Side-chain swaps in a minibinder against an FG-GAP repeat protein

The target was an FG-GAP repeat protein from Gemmobacter.

Target sequence: MRLIALLCLLPCAAMAQELTEVTPSAAMATVLPPLLSEPMLFDGARVWQGDLTGDGLPDLLVQGAFSFPEGGNAWVLHHWIFAAQPGGGHLPWRRLDLPGGIETARREGGQLVLRLRSYAPNDPRCCPSRLEEMRFGLR

Starting binder: MIDEEEKKKIKKLLKKLKKVIEYSKKKKKKKGSSFAYYMGSKTPGFSEEDLKKYYNSLEKKLKSR

Structure prediction before any mutation:
Amino acid sequence: MRLIALLCLLPCAAMAQELTEVTPSAAMATVLPPLLSEPMLFDGARVWQGDLTGDGLPDLLVQGAFSFPEGGNAWVLHHWIFAAQPGGGHLPWRRLDLPGGIETARREGGQLVLRLRSYAPNDPRCCPSRLEEMRFGLR
Amino acid sequence: MIDEEEKKKIKKLLKKLKKVIEYSKKKKKKKGSSFAYYMGSKTPGFSEEDLKKYYNSLEKKLKSR
């Protein structure tokens, strides 16, 4: 049984690297200006961290939730990638147009792979049932 | 030292940020399960304390000489 053990030694060059969801902090506040420029009122955010620009610095994938000032139950999501700067902070790098909310995010080679959750036509508000995967080039 | 265009941007940002902080205070009374499910997290982004810290830092920039 010494014939072929090389298969276990080969690295998985296409191995998925999960982006880590992080709790926003004051140190990430530099992402707020573009979010605060939206017409609807900023209502909260989820943030994932990982190298998306290929420079080895941890970038931010940001999902912002926005609502009406009157306190209605409607929310709109907007998505950005912010590039980490060598001197600190993050600058807007790319805006994404997504049909739903991010459940998971991972990098596979030069692609960002998102698993998205969204509403089907007759879903109740509590319970969006659509799940889909989208891929974006990161060049 | 910041120029007049940057001062205008900071003033506009402070105004919007103040509204967000006030809305965050009012909204806490009416948390719904559908918000938590749709966002996929029980923790909202940026705490009120973090937003206030950012507000104060911008005010300092506006008043620096």
């Amino acid at each position: 049984m010494r014939l072929i053990a090389l298969l276990c030694l080969l690295p998985c060059a296409a191995m998925a690297q999960e982006l880590t969801e992080v709790t926003p902090s004051a140190a990430m506040a530099t992402v707020l200006p573009p979010l605060l420029s939206e017409p609807m009122l900023f209502d909260g955010a989820r943030v994932w961290q990982g190298d998306l620009t290929g420079d080895g610095l941890p970038d931010l994938l940001v999902q912002g939730a926005f609502s009406f000032p009157e306190g209605g139950n409607a929310w709109v999501l907007h998505h950005w990638i912010f590039a980490a700067q060598p001197g600190g902070g993050h600058l807007p790098w790319r805006r994404l147009d997504l049909p739903g909310g991010i459940e998971t995010a991972r990098r596979e080679g030069g692609q960002l792979v998102l698993r998205l959750r969204s509403y089907a036509p007759n879903d109740p508000r509590c319970c969006p049932s659509r799940l889909e995967e989208m891929r974006f080039g990161l060049r | 030292m910041i120029d007049e265009e940057e001062k205008k941007k900071i003033k506009k940002l402070l105004k919007k940020l103040k509204k967000v902080i006030e809305y965050s205070k009012k909204k806490k009374k009416k948390k719904g399960s559908s918000f938590a499910y749709y966002m996929g997290s029980k923790t909202p982004g940026f705490s009120e304390e973090d937003l206030k810290k950012y507000y104060n830092s911008l005010e300092k920039k506006l008043k620096s000489r």

All structures and binding outcomes here were computed, with no experiment behind them.

The first variant was K16R+L17E+V20D. In the binder's first helix, Lys16 and Leu17 rested against target Leu36, Lys16 also making backbone hydrogen bonds there, and Val20 met target Leu41 and Phe42. Predicted affinity fell sharply, and no reliable pose emerged. Acids probably suited these greasy partners poorly.

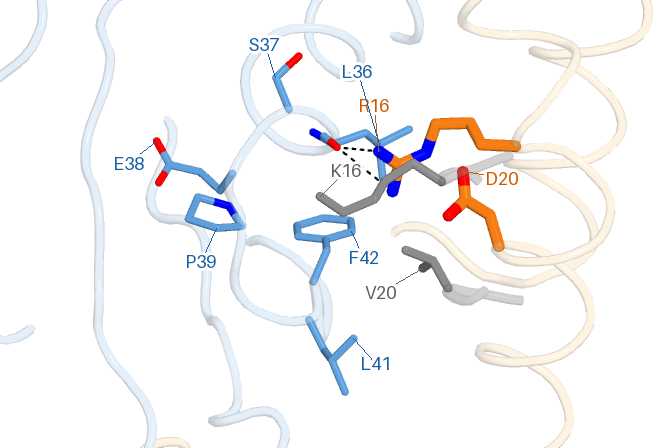
K16R and V20D near target Leu36, Leu41 and Phe42, with old side chains gray, new ones orange and the target blue. The close-ups each come from a single predicted structure, whose polar contacts are dashed; only those that persist from model to model count as bonds in the text.

F35Q+F46K replaced the binder's second-helix Phe35, against target Trp75, and its loop residue Phe46, among target Pro24, Val31, Leu32 and Phe42. The predicted effect was strongly negative. The binder could not be placed confidently, perhaps because polar groups had displaced rings from nonpolar surroundings.

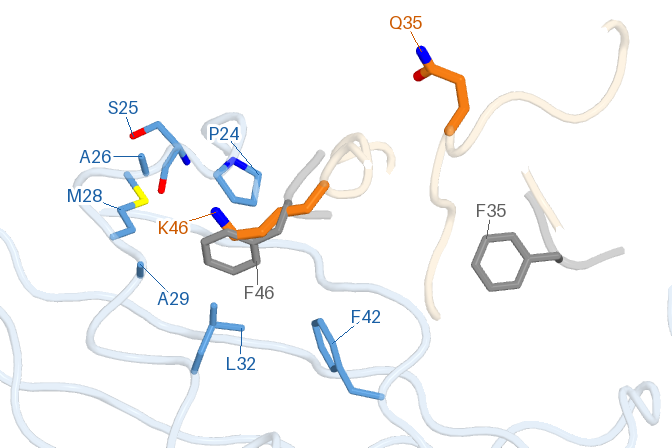
F46K and F35Q, with target Pro24, Leu32 and Phe42.

In L13V+V20L+L51F, binder Leu13 had touched target Pro33 and Leu36, Val20 had touched Leu41 and Phe42, and third-helix Leu51 had grazed Leu32. Predicted affinity dropped steeply, leaving no dependable pose. All the swaps were hydrophobic, so shape may have mattered.

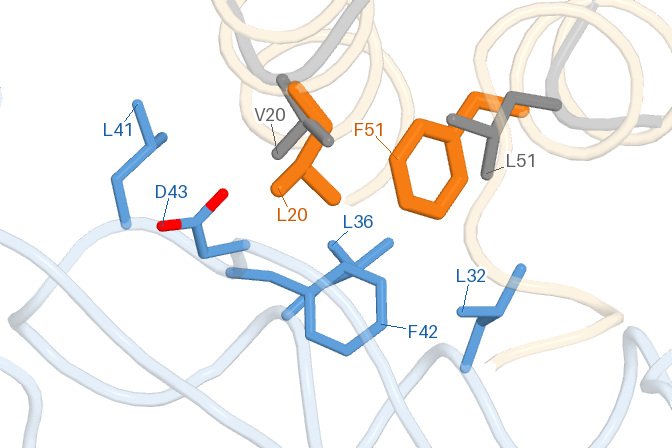
V20L and L51F, with target Leu32, Leu41 and Phe42.

D50F changed a third-helix aspartate lying against target Ser25 and Ala26. Predicted affinity increased greatly, and this variant became the reference. The ring kept those partners and added target Pro24, Ala29 and Leu32. Removing a charge from this largely nonpolar patch may have mattered as much as the added packing.

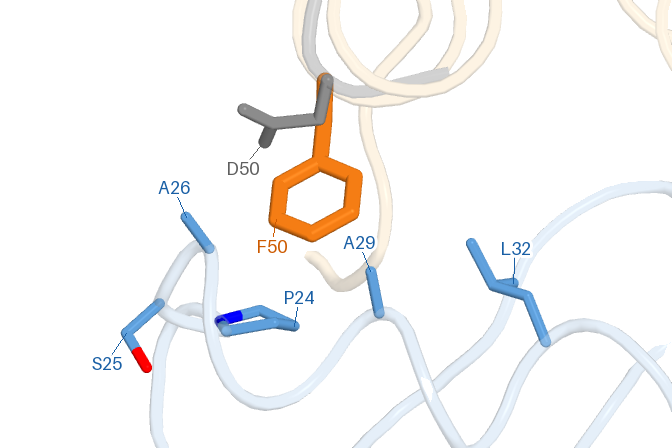
D50F, with target Pro24, Ser25, Ala26, Ala29 and Leu32.

Next came Y23R+S34F+F46H. Binder Tyr23 lay across target Leu41, Asp43, Ser67 and Pro69, Ser34 hydrogen-bonded to Trp75, and Phe46 sat in its hydrophobic pocket. The predicted effect was heavily negative, with no trustworthy pose. Histidine was plausibly too polar for the pocket, though either other swap could have contributed.

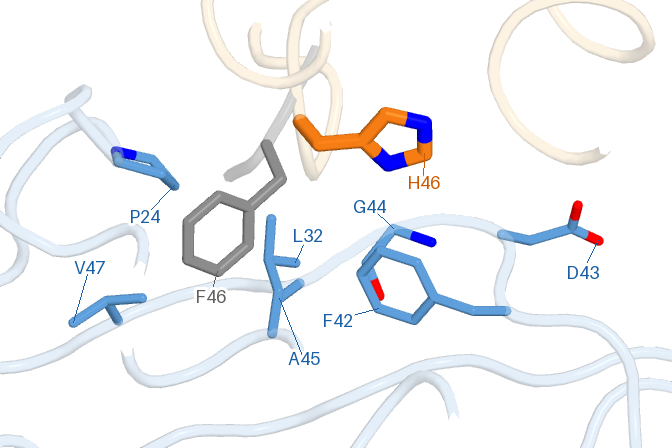
F46H, with target Pro24, Leu32, Phe42 and Val47.

L17Y altered only the first-helix leucine that met target Leu36. A large decrease in predicted affinity followed. Without a credible pose the cause was uncertain, but the site may have needed a compact, nonpolar side chain.

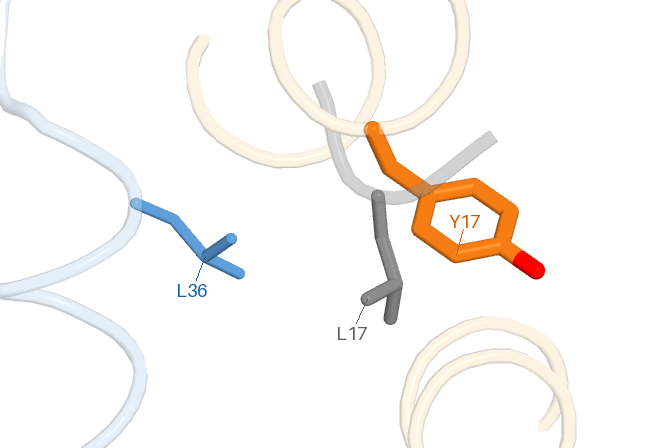
L17Y beside target Leu36.

Y37E+T43K+F46M changed the binder's pocket phenylalanine, its Tyr37, against target Arg117 and Pro128, and its loop residue Thr43, against Glu21 and Val22. Predicted affinity decreased. The pose shifted, and binder Glu37 and Lys43 found no steady partners, while Met46 still occupied the pocket. The lost packing at 37 and 43 may have contributed.

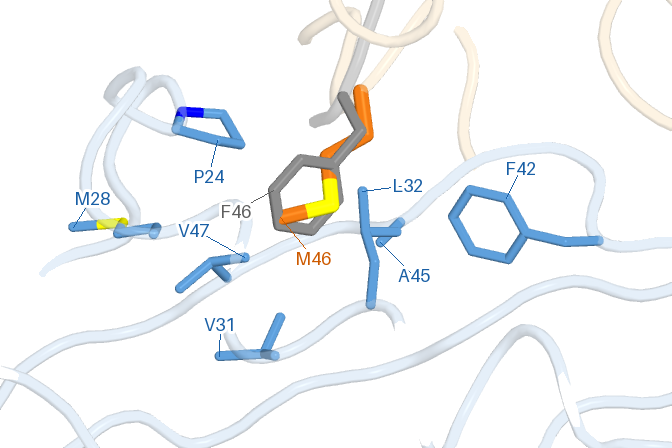
F46M, with target Pro24, Val31, Leu32 and Phe42.

F46S tested the binder's pocket position alone, where the ring touched target Pro24, Val31, Leu32, Phe42, Ala45 and Val47. The predicted effect was severely negative, and no convincing pose remained. A small, polar serine presumably left the pocket unfilled.

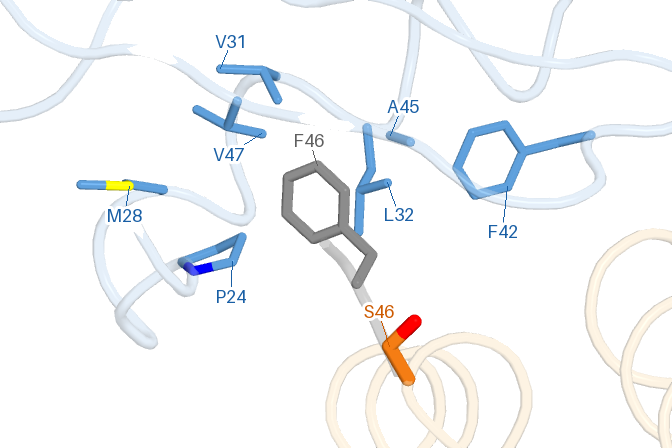
F46S, with target Pro24, Val31, Leu32, Phe42 and Val47.

K27R+Y54F involved first-helix Lys27, salt-bridged to target Asp43, and third-helix Tyr54, on target Ala29 and Leu32. Here the predicted effect was positive, and both swaps joined the reference. Binder Arg27 kept the bridge, and Phe54 also reached target Pro33. Shedding a hydroxyl may have suited that nonpolar helix, but neither swap was tested alone.

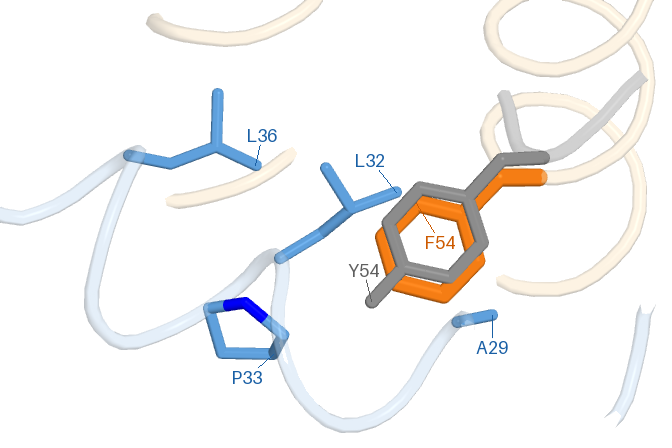
Y54F, with target Ala29, Leu32 and Pro33.

S24M+S33P+S47N replaced three binder serines. Ser24 and Ser47 had no steady partners, and Ser33, in the second helix, brushed target Arg125 and Cys126. Predicted affinity rose, making this the new reference. Binder Met24 packed against target Asp43 and Pro33 settled onto Arg125 and Cys126, while Asn47 stayed unengaged. Extra packing or a stiffer backbone could explain the gain.

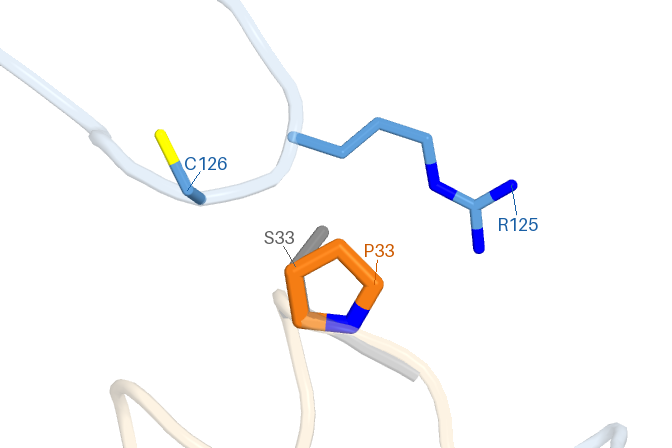
S33P, with target Arg125 and Cys126.

In K16L+K19E+T43E, binder Lys16 had touched target Leu36 and hydrogen-bonded to Ser37, Lys19 had met Leu41, and Thr43 had met Glu21 and Val22. The predicted effect was negative. The first two positions kept their packing, but the hydrogen bond went, and binder Glu43 lost hold of the target. Repulsion from target Glu21 was possible, although lysine had lost these contacts too, suggesting that threonine simply fitted better.

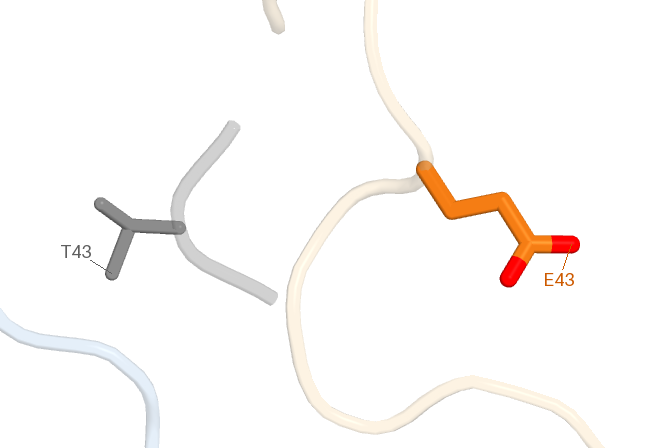
T43E, with no target residue close enough to be drawn.

F46I returned to the binder's ring in the pocket around target Leu32 and Phe42. Predicted affinity was essentially unchanged, so the reference stayed. Isoleucine lost target Met28 and Val31 but kept the other partners and a backbone hydrogen bond to Ala45. The pocket apparently needed hydrophobic bulk more than aromaticity.

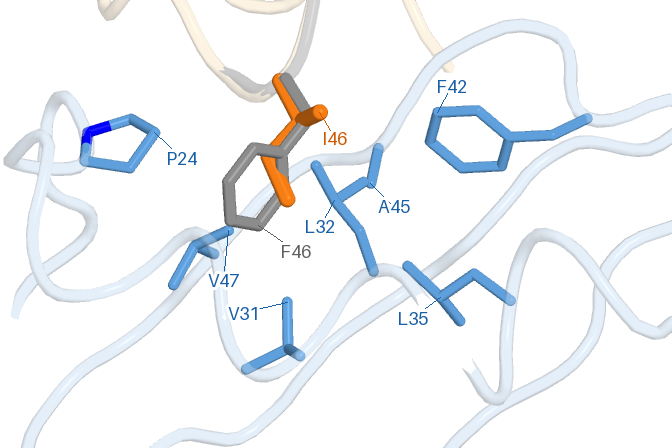
F46I, with target Pro24, Leu32, Phe42 and Val47.

G45D changed a loop glycine that lightly touched target Pro24 and Ala45. Predicted affinity declined. The aspartate packed against both but came close to target Glu21, and binder Thr43 lost its contacts with Glu21 and Val22. Repulsion between the acids probably disturbed the loop.

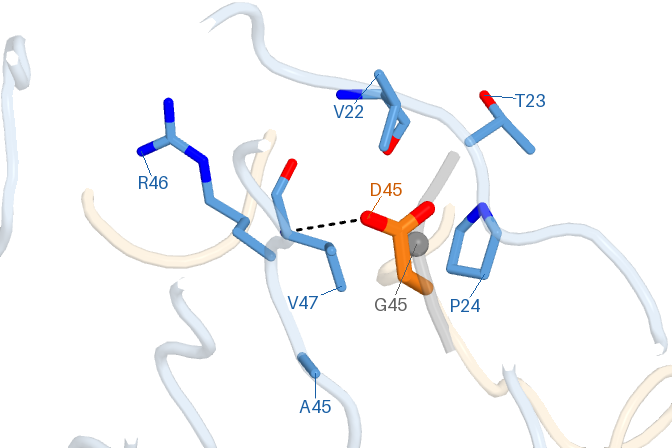
G45D, with target Val22, Pro24 and Ala45.

S34A+F50N replaced binder Ser34, hydrogen-bonded to target Tyr119 and the Arg125 backbone, and Phe50, spread over the patch from Pro24 to Leu32. The predicted effect was about neutral, and neither swap was kept. Binder Ala34 met target Trp75, Asn50 only skimmed the surface, and Phe54 gained target Pro24 and Ser25. Unless these changes compensated, the earlier gain at 50 may have come largely from removing the aspartate.

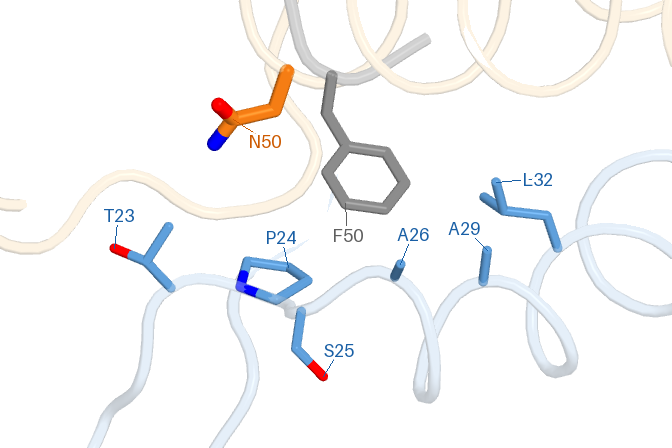
F50N, with target Thr23, Pro24, Ala26 and Leu32.

K31Q+Y38G changed binder Lys31, a loop residue bonded to target Asp43 and Ser67, and second-helix Tyr38, nestled among target Trp75, Leu77, Gly101, Arg117 and Tyr119. Predicted affinity went down. Both replacements made only faint contact, and the pose moved. Losing the salt bridge, the broad ring packing or both was the likely cause.

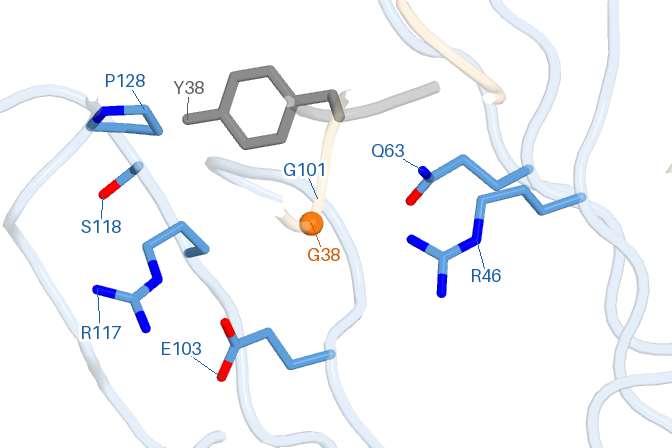
Y38G, with target Arg46, Gln63, Gly101 and Arg117.

F54I swapped the third-helix ring resting on target Ala29 and Leu32. Predicted affinity held roughly steady, and the reference was retained. Isoleucine kept both partners and added target Ala26, while binder Phe50 lost Leu32. Either hydrophobic shape seemed adequate.

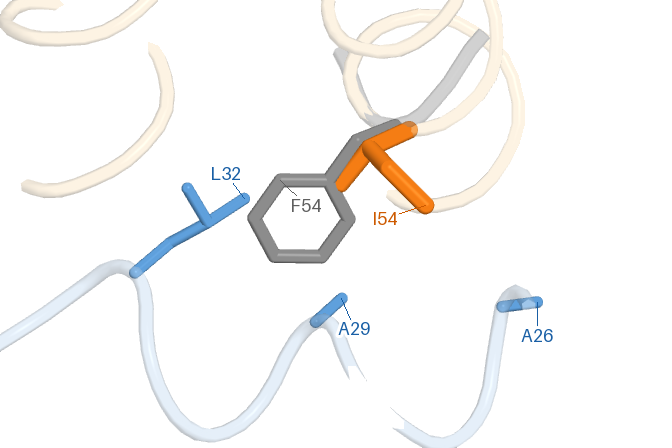
F54I, with target Ala26, Ala29 and Leu32.

The best design overall carried S24M+K27R+S33P+S47N+D50F+Y54F, and its predicted affinity was far above that of the start.

Final binder: MIDEEEKKKIKKLLKKLKKVIEYMKKRKKKKGPSFAYYMGSKTPGFNEEFLKKFYNSLEKKLKSR

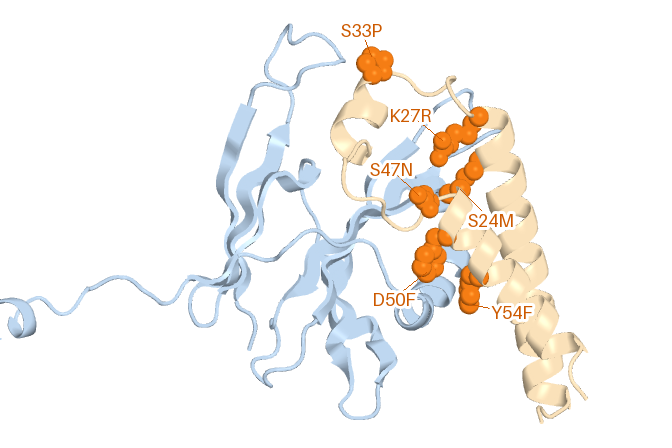
The whole final complex, with the target pale blue, the binder pale orange and the changed side chains as orange spheres.

The predictions favored a bulky hydrophobe, phenylalanine or isoleucine, at binder position 46, in the pocket around target Leu32 and Phe42, and leucine at 17 against target Leu36. Along the target helix bearing Ala26 and Ala29, they favored an uncharged residue at binder position 50 and phenylalanine or isoleucine at 54.

Evidence from combined swaps was less certain. It supported keeping binder Val20 and Tyr23 on the target's Leu41 strand, positive charges at 27 and 31 facing target Asp43, and Met24 and Pro33 for added packing. It also favored the binder's aromatic residues at 35, 37 and 38, near target Trp75 and Arg117, and its Thr43 beside target Val22. The choices to avoid, on these predictions, were small or polar residues at binder position 46, tyrosine at 17, and aspartate at 45 or 50.